Interviewer: The target is the protein component of ribonuclease P from Stackebrandtia: MLPAAARVRRSSEFAAVLKRGHRARRGSVVVHAGRRFPPGEAGARVGFIVSKAVGSAVTRNLVKRRLRGVAASHRENWPTDTDIVIRALPEAATTNFHRLEADVTGALTTILRRYS

The starting minibinder is: HSREEMERVAERIVELLERRYGRDEIEEFGEKADIFLTRLAAVDDNPDDREFFRYLRDLGREFLRAFRRHRGRGSSEEDEELDELEERLLEFLQ

Structure prediction before any mutation:
Amino acid sequence: MLPAAARVRRSSEFAAVLKRGHRARRGSVVVHAGRRFPPGEAGARVGFIVSKAVGSAVTRNLVKRRLRGVAASHRENWPTDTDIVIRALPEAATTNFHRLEADVTGALTTILRRYS
Amino acid sequence: HSREEMERVAERIVELLERRYGRDEIEEFGEKADIFLTRLAAVDDNPDDREFFRYLRDLGREFLRAFRRHRGRGSSEEDEELDELEERLLEFLQ
């Protein structure tokens, strides 16, 4: 899975991504991403948000686990100076894994084209 | 529970405006909504940061302003619902 160092965990880190980053919505997710300073040694960091609107605790845990799996599979391809926050929309509860993966990677690709 | 109610309120506002106008027509509103909803949903993951809650209220006020700029007018039933949702949002931001 993702090591602890590869996670966005501090409130200030979340705030920075939301305030100064870019966002894209694709299907069942909204992705926010922004650069961080100083760059972390563990590469890209990823945070996961699954609101209660997605469903029961069991459903939310399943969705969060799937999103962690997507990040674990793709993080090495993402810029190492980037913090990423992935929010699951209610549709994620009924979105299969491959569509969820395409939604996340597509949204992030859109955002990354905006980096200069 | 107030946070969960506000998630439902904001998501319903987004649903109604996107239905009324289509997502592309209100992209700026959608951006403010997504930022607010993402921060609002993150409260459980960041329980003890008072700067977090102050920033959350600021984002909510930005969402409210974008909502007011973009809501327009529709059927009387939709506008009554949006009025109720706006009042609930105002209560939360106080």

Designer: Every structure and outcome here is computed rather than measured.

Interviewer: How does binding change with isoleucine in place of the binder's Glu11 and threonine in place of Asp34?

Designer: Predicted binding drops sharply, with no reliable placement. Glu11 only grazes the target, whereas Asp34 forms salt bridges with target Arg23 and Arg87. Losing that charge plausibly hurts, though the mutations aren't separated.

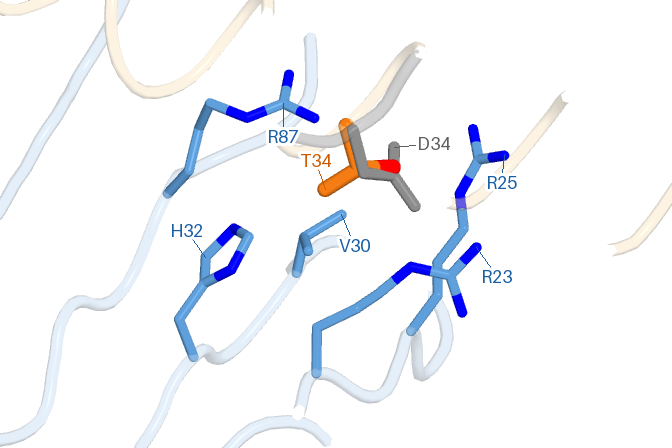
Threonine (orange) in place of Asp34 (gray), overlaid on the parent's pose, with target residues including Arg23 and Arg87 in blue. In every panel, a dashed line is a polar contact in that particular model; the discussion ignores those that don't recur across predictions.

Interviewer: What's your verdict on isoleucine in place of Leu37, with glutamate in place of Ala41?

Designer: Unfavourable; predicted binding goes down. In the parent, Leu37 skims target Arg87 and Ala41 rests on target Ser51. The mutant sits differently: Ile37 meets target Lys52, and Glu41 pairs with target Lys52 and Arg60. Those salt bridges apparently don't compensate for the rearrangement.

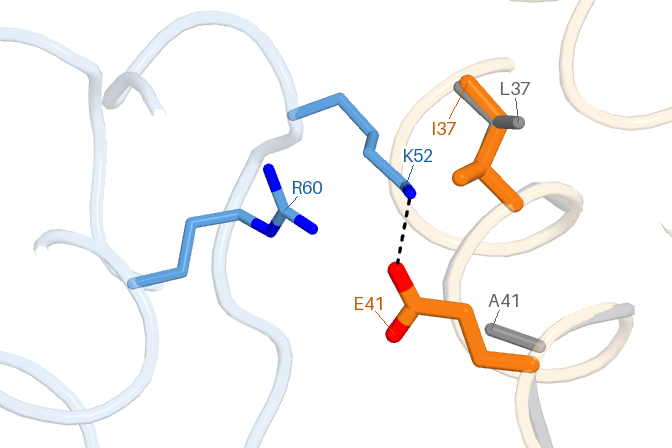
Isoleucine and glutamate in place of Leu37 and Ala41 near target Lys52 and Arg60, with the parent overlaid on the new pose.

Interviewer: How does lysine in place of Ala42 compare with the parent?

Designer: It's expected to bind far more weakly, and its position is uncertain. Ala42 just reaches target Ile49, where a long, charged side chain probably doesn't fit.

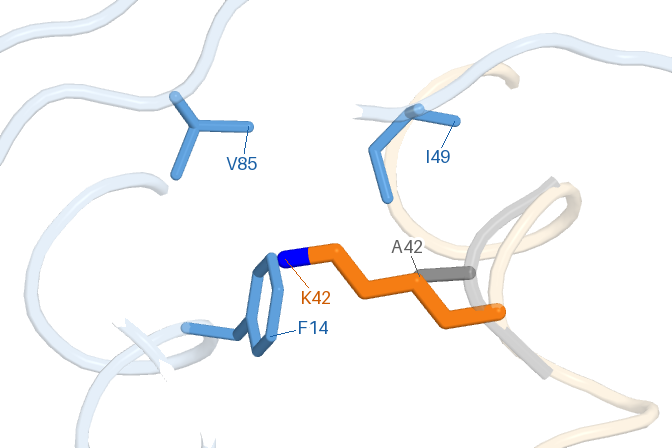
Lysine in place of Ala42, overlaid on the parent's pose near target Phe14, Ile49 and Val85.

Interviewer: What's the effect of histidine in place of Glu31?

Designer: Predicted binding is greatly decreased, without a dependable pose. Glu31 lies against target Arg23, which may prefer an acid to a mostly neutral ring.

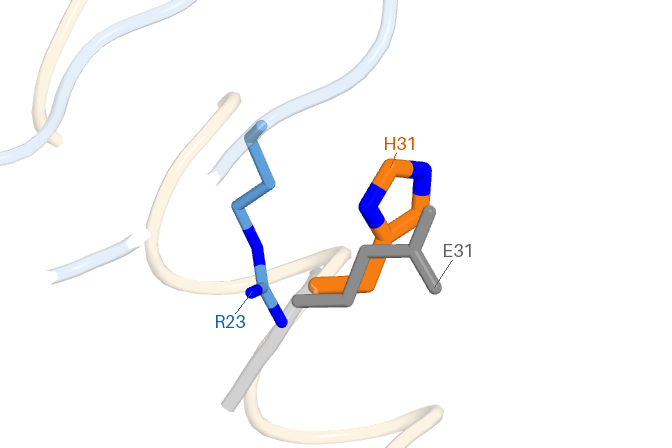
Histidine in place of Glu31, beside target Arg23.

Interviewer: How do you judge phenylalanine in place of Ile35, plus tyrosine in place of Phe52?

Designer: Very unfavourable; modelled binding falls and the docking is uncertain. Ile35 brushes target Leu18 and His32, and Phe52 brushes target Ser11. Either larger replacement might crowd the interface.

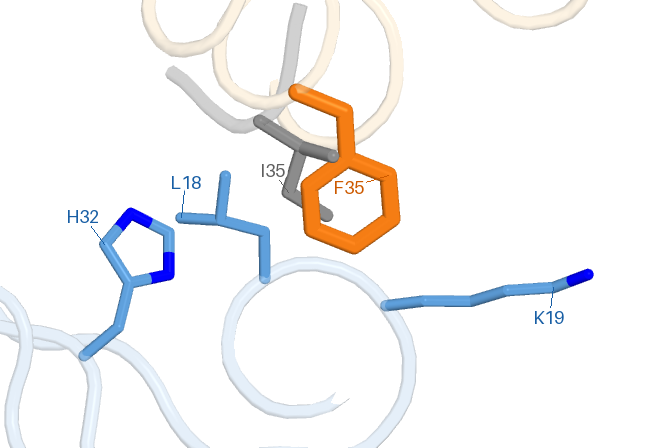
Phenylalanine in place of Ile35, near target Leu18, Lys19 and His32.

Interviewer: How does the mutant with serine in place of Asp34 bind?

Designer: Much more weakly than the parent, in prediction, with no convincing placement. Like threonine, serine cannot form salt bridges with target Arg23 and Arg87, and this single mutation strengthens the case that the charge matters.

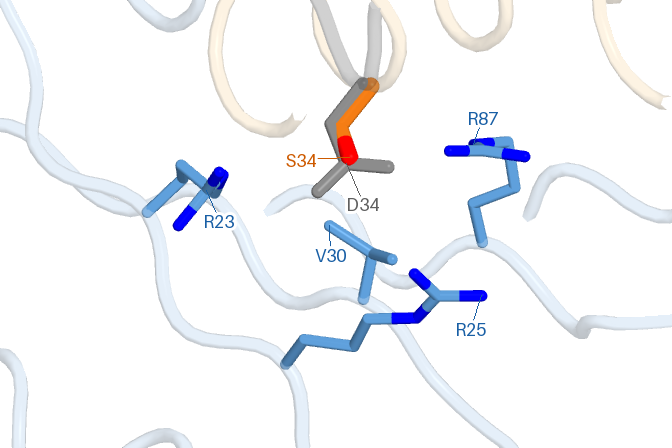
Serine in place of Asp34, overlaid on the parent's pose near target Arg23, Val30 and Arg87.

Interviewer: Classify aspartate in place of Glu31, together with tyrosine in place of Ile35.

Designer: A large predicted decrease, leaving the pose unresolved. The shorter acid may reach target Arg23 poorly, or the ring may crowd target Leu18 and His32.

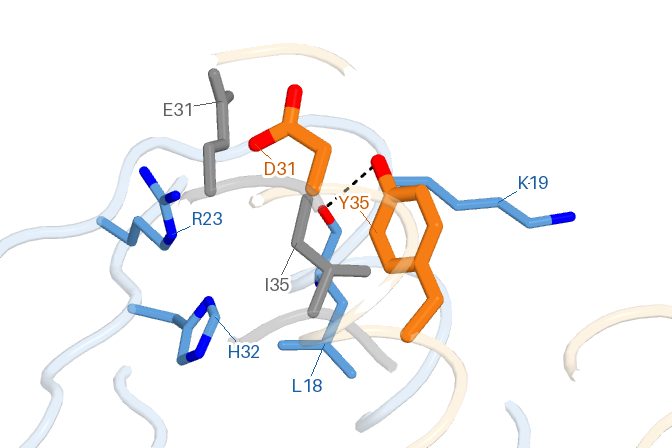
Aspartate and tyrosine in place of Glu31 and Ile35, near target Leu18, Arg23 and His32.

Interviewer: Your verdict on glutamate in place of Leu37?

Designer: Strongly unfavourable; computed binding goes down, and no trustworthy arrangement emerges. Leu37 lightly touches target Arg87, so an acid might seem suitable. The contacts don't explain this result.

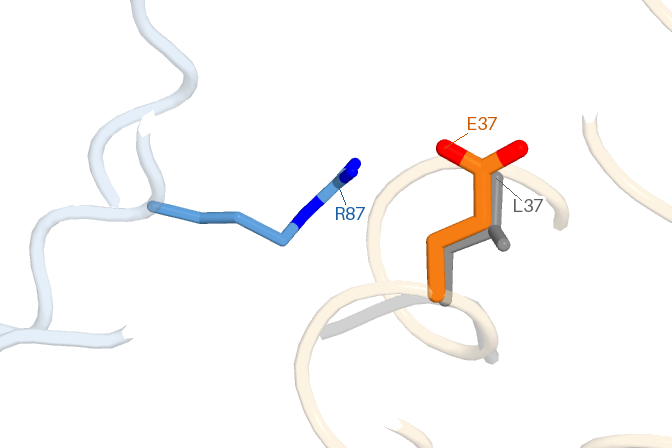
Glutamate in place of Leu37, overlaid on the parent's pose beside target Arg87.

Interviewer: How does glutamate in place of Gly30 compare?

Designer: It's predicted to bind far more weakly and can't be placed reliably. Gly30 makes a backbone hydrogen bond to target Arg23, and a side chain may obstruct that close approach.

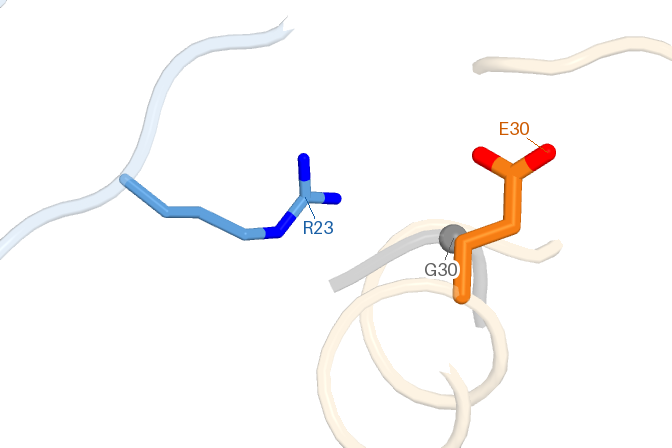
Glutamate in place of Gly30, beside target Arg23.

Interviewer: What does leucine in place of Tyr55 do?

Designer: It greatly decreases predicted binding, leaving the orientation in doubt. Tyr55, on the third helix, rests against target Ala15 and Lys19. Leucine may lack the ring shape or polarity that suits this spot.

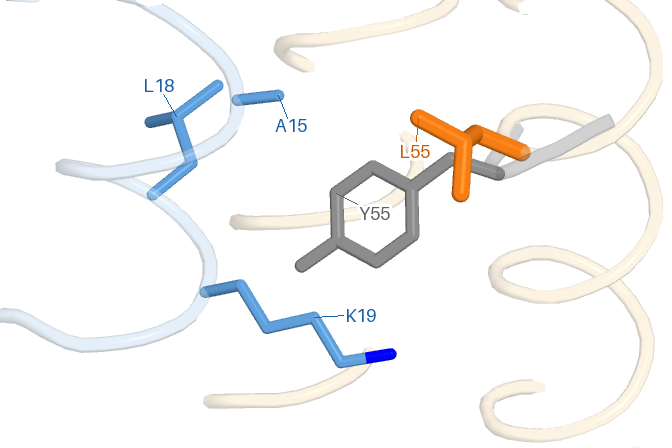
Leucine in place of Tyr55, near target Ala15, Leu18 and Lys19.

Interviewer: How would you rate arginine in place of Glu4, with histidine in place of Asp49?

Designer: Unfavourable; expected binding falls steeply, with no settled pose. Glu4 forms a salt bridge with target Lys52, which arginine would probably repel. But the loop residue Asp49 hydrogen-bonds to target Ser11, so either mutation could be responsible.

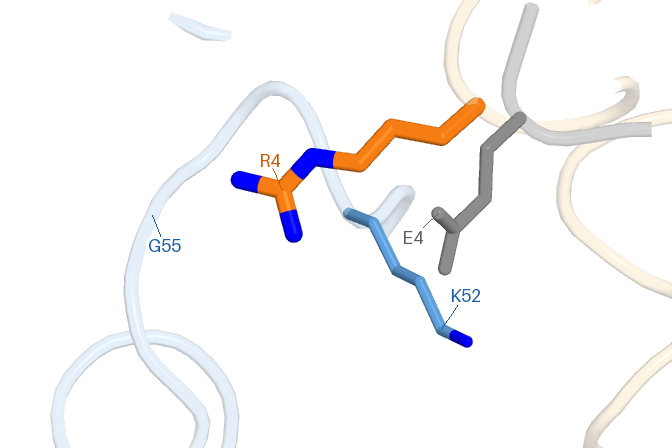
Arginine in place of Glu4, near target Lys52 and Gly55.

Interviewer: Describe binding with phenylalanine in place of Arg39.

Designer: It's predicted to bind far more tightly, and becomes the parent. Arg39, on the second helix, hydrogen-bonds to target Ser11 and touches Ala15 and Leu18. Phenylalanine gives up that bonding but nestles against those residues and target Phe14, suggesting this largely nonpolar patch prefers a hydrophobic ring.

Elsewhere, binder Ile35 settles against target Leu18, and Tyr55 against target Ser11 and Ser12. The gain comes despite losing Glu18's salt bridge to target Arg25 and the hydrogen bonds from Gly30 and Thr38 to target Arg23 and His32.

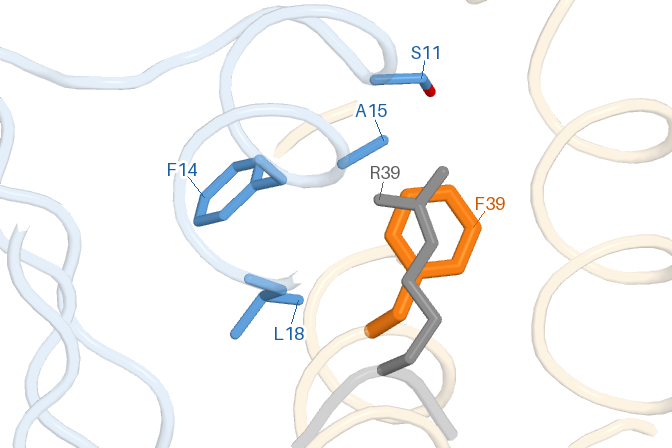
Phenylalanine in place of Arg39, near target Ser11, Phe14, Ala15 and Leu18.

Interviewer: What's the effect of histidine in place of Tyr55, plus glutamate in place of Leu59?

Designer: Predicted binding increases, and both join Phe39 in the parent. Histidine keeps tyrosine's contact with target Ser11 and Ala15, loses Ser12, and adds a hydrogen bond to Ser11. Where Leu59 leans on target Lys19, glutamate forms a salt bridge. Binder Glu7 also gains hydrogen bonds to the target backbone, while some packing elsewhere is lost. Neither mutation can take sole credit.

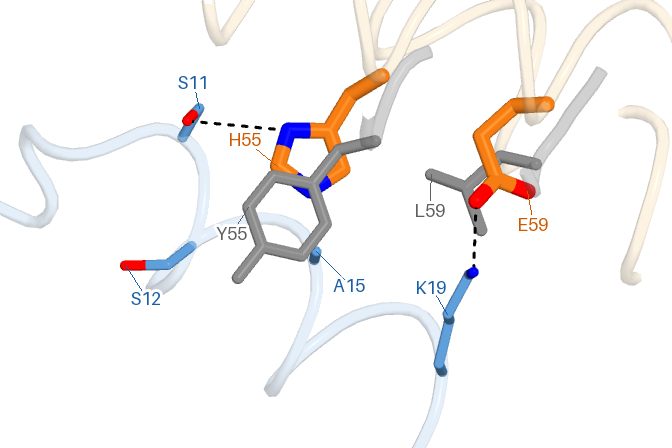
Histidine and glutamate in place of Tyr55 and Leu59, near target Ser11, Ala15 and Lys19.

Interviewer: And the verdict on arginine in place of Glu7?

Designer: Unfavourable; modelled binding goes down. Glu7, on the first helix, hydrogen-bonds to target Ser51 and the backbone of Lys52 and Ala53. Arginine merely rests against Ala53, so the site seems to want a hydrogen-bond acceptor.

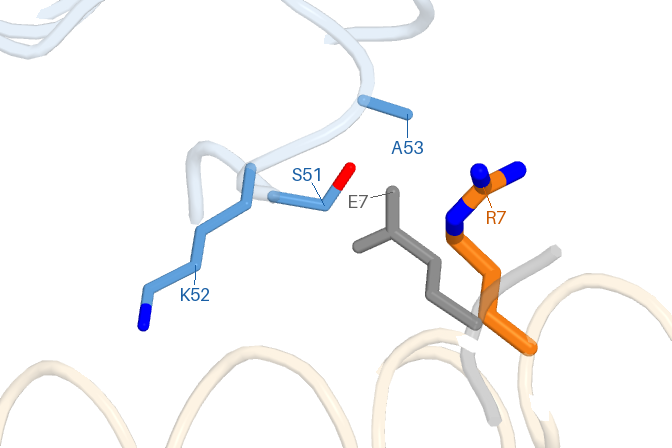
Arginine in place of Glu7, near target Ser51, Lys52 and Ala53.

Interviewer: How does serine in place of Ala42 compare with the parent?

Designer: It's expected to bind much more weakly. A glancing contact with target Ile49 gives way to packing against target Phe14, and hydrogen bonds elsewhere are reshuffled. Taken with the lysine mutant, this suggests the spot favours something small and nonpolar.

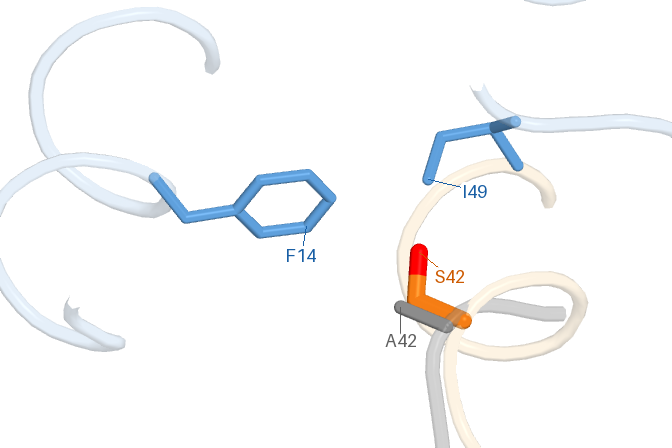
Serine in place of Ala42, near target Phe14 and Ile49.

Interviewer: Classify leucine in place of Phe52.

Designer: Predicted binding is greatly decreased. In this parent, Phe52 spans target Arg10, Ser11 and Phe14; leucine keeps only Ser11, and binder Glu7 loses contacts too. The broad ring probably helps seat the binder.

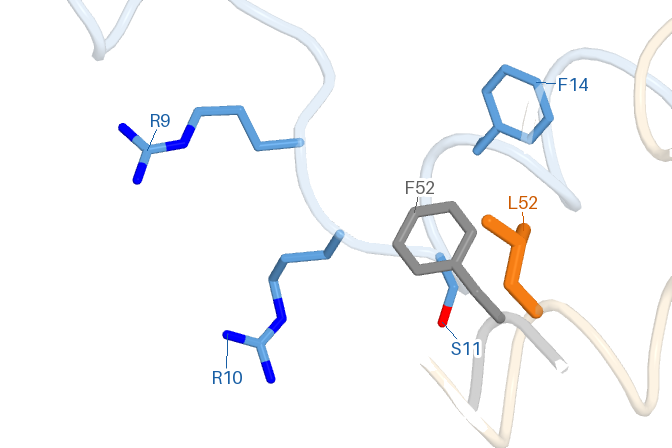
Leucine in place of Phe52, near target Arg10, Ser11 and Phe14.

Interviewer: Which design comes out best overall?

Designer: The one with phenylalanine in place of Arg39, histidine in place of Tyr55 and glutamate in place of Leu59. Its predicted binding is far better than the starting design's, and its interface is modelled with confidence.

Its sequence is: HSREEMERVAERIVELLERRYGRDEIEEFGEKADIFLTFLAAVDDNPDDREFFRHLRDEGREFLRAFRRHRGRGSSEEDEELDELEERLLEFLQ

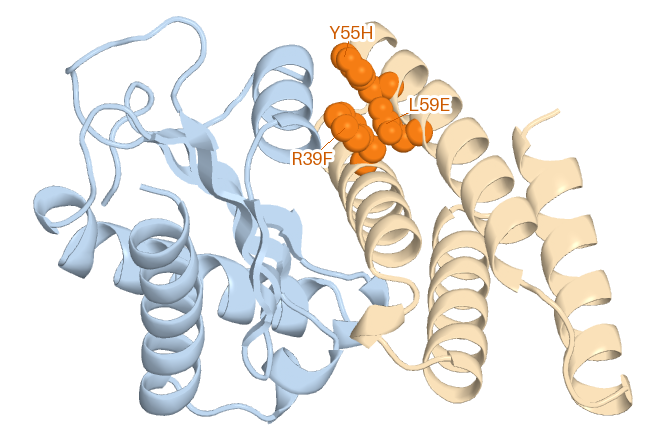
The final complex, with the target pale blue, the binder pale orange and the mutated side chains as orange spheres.

Interviewer: So what does this target want from a binder?

Designer: The predictions favour a hydrophobic centre: aromatic rings at binder positions 39 and 52 against target Phe14 and its neighbours, with a small nonpolar residue at 42. Around it, they favour acids: Asp34 for target Arg23 and Arg87, Glu31 against target Arg23, and Glu7 for target Ser51 and the adjoining backbone. A polar ring at 55 and an acid at 59, facing target Ser11 and Lys19, do well as a pair.

They argue against removing those acids, putting leucine at 52 or 55, or making 42 polar. Aromatics at 35 look doubtful, though they appear only alongside other mutations. And although the target surface is basic, extra negative charge isn't automatically favoured: glutamate at 30 or 37 fares badly in the starting design.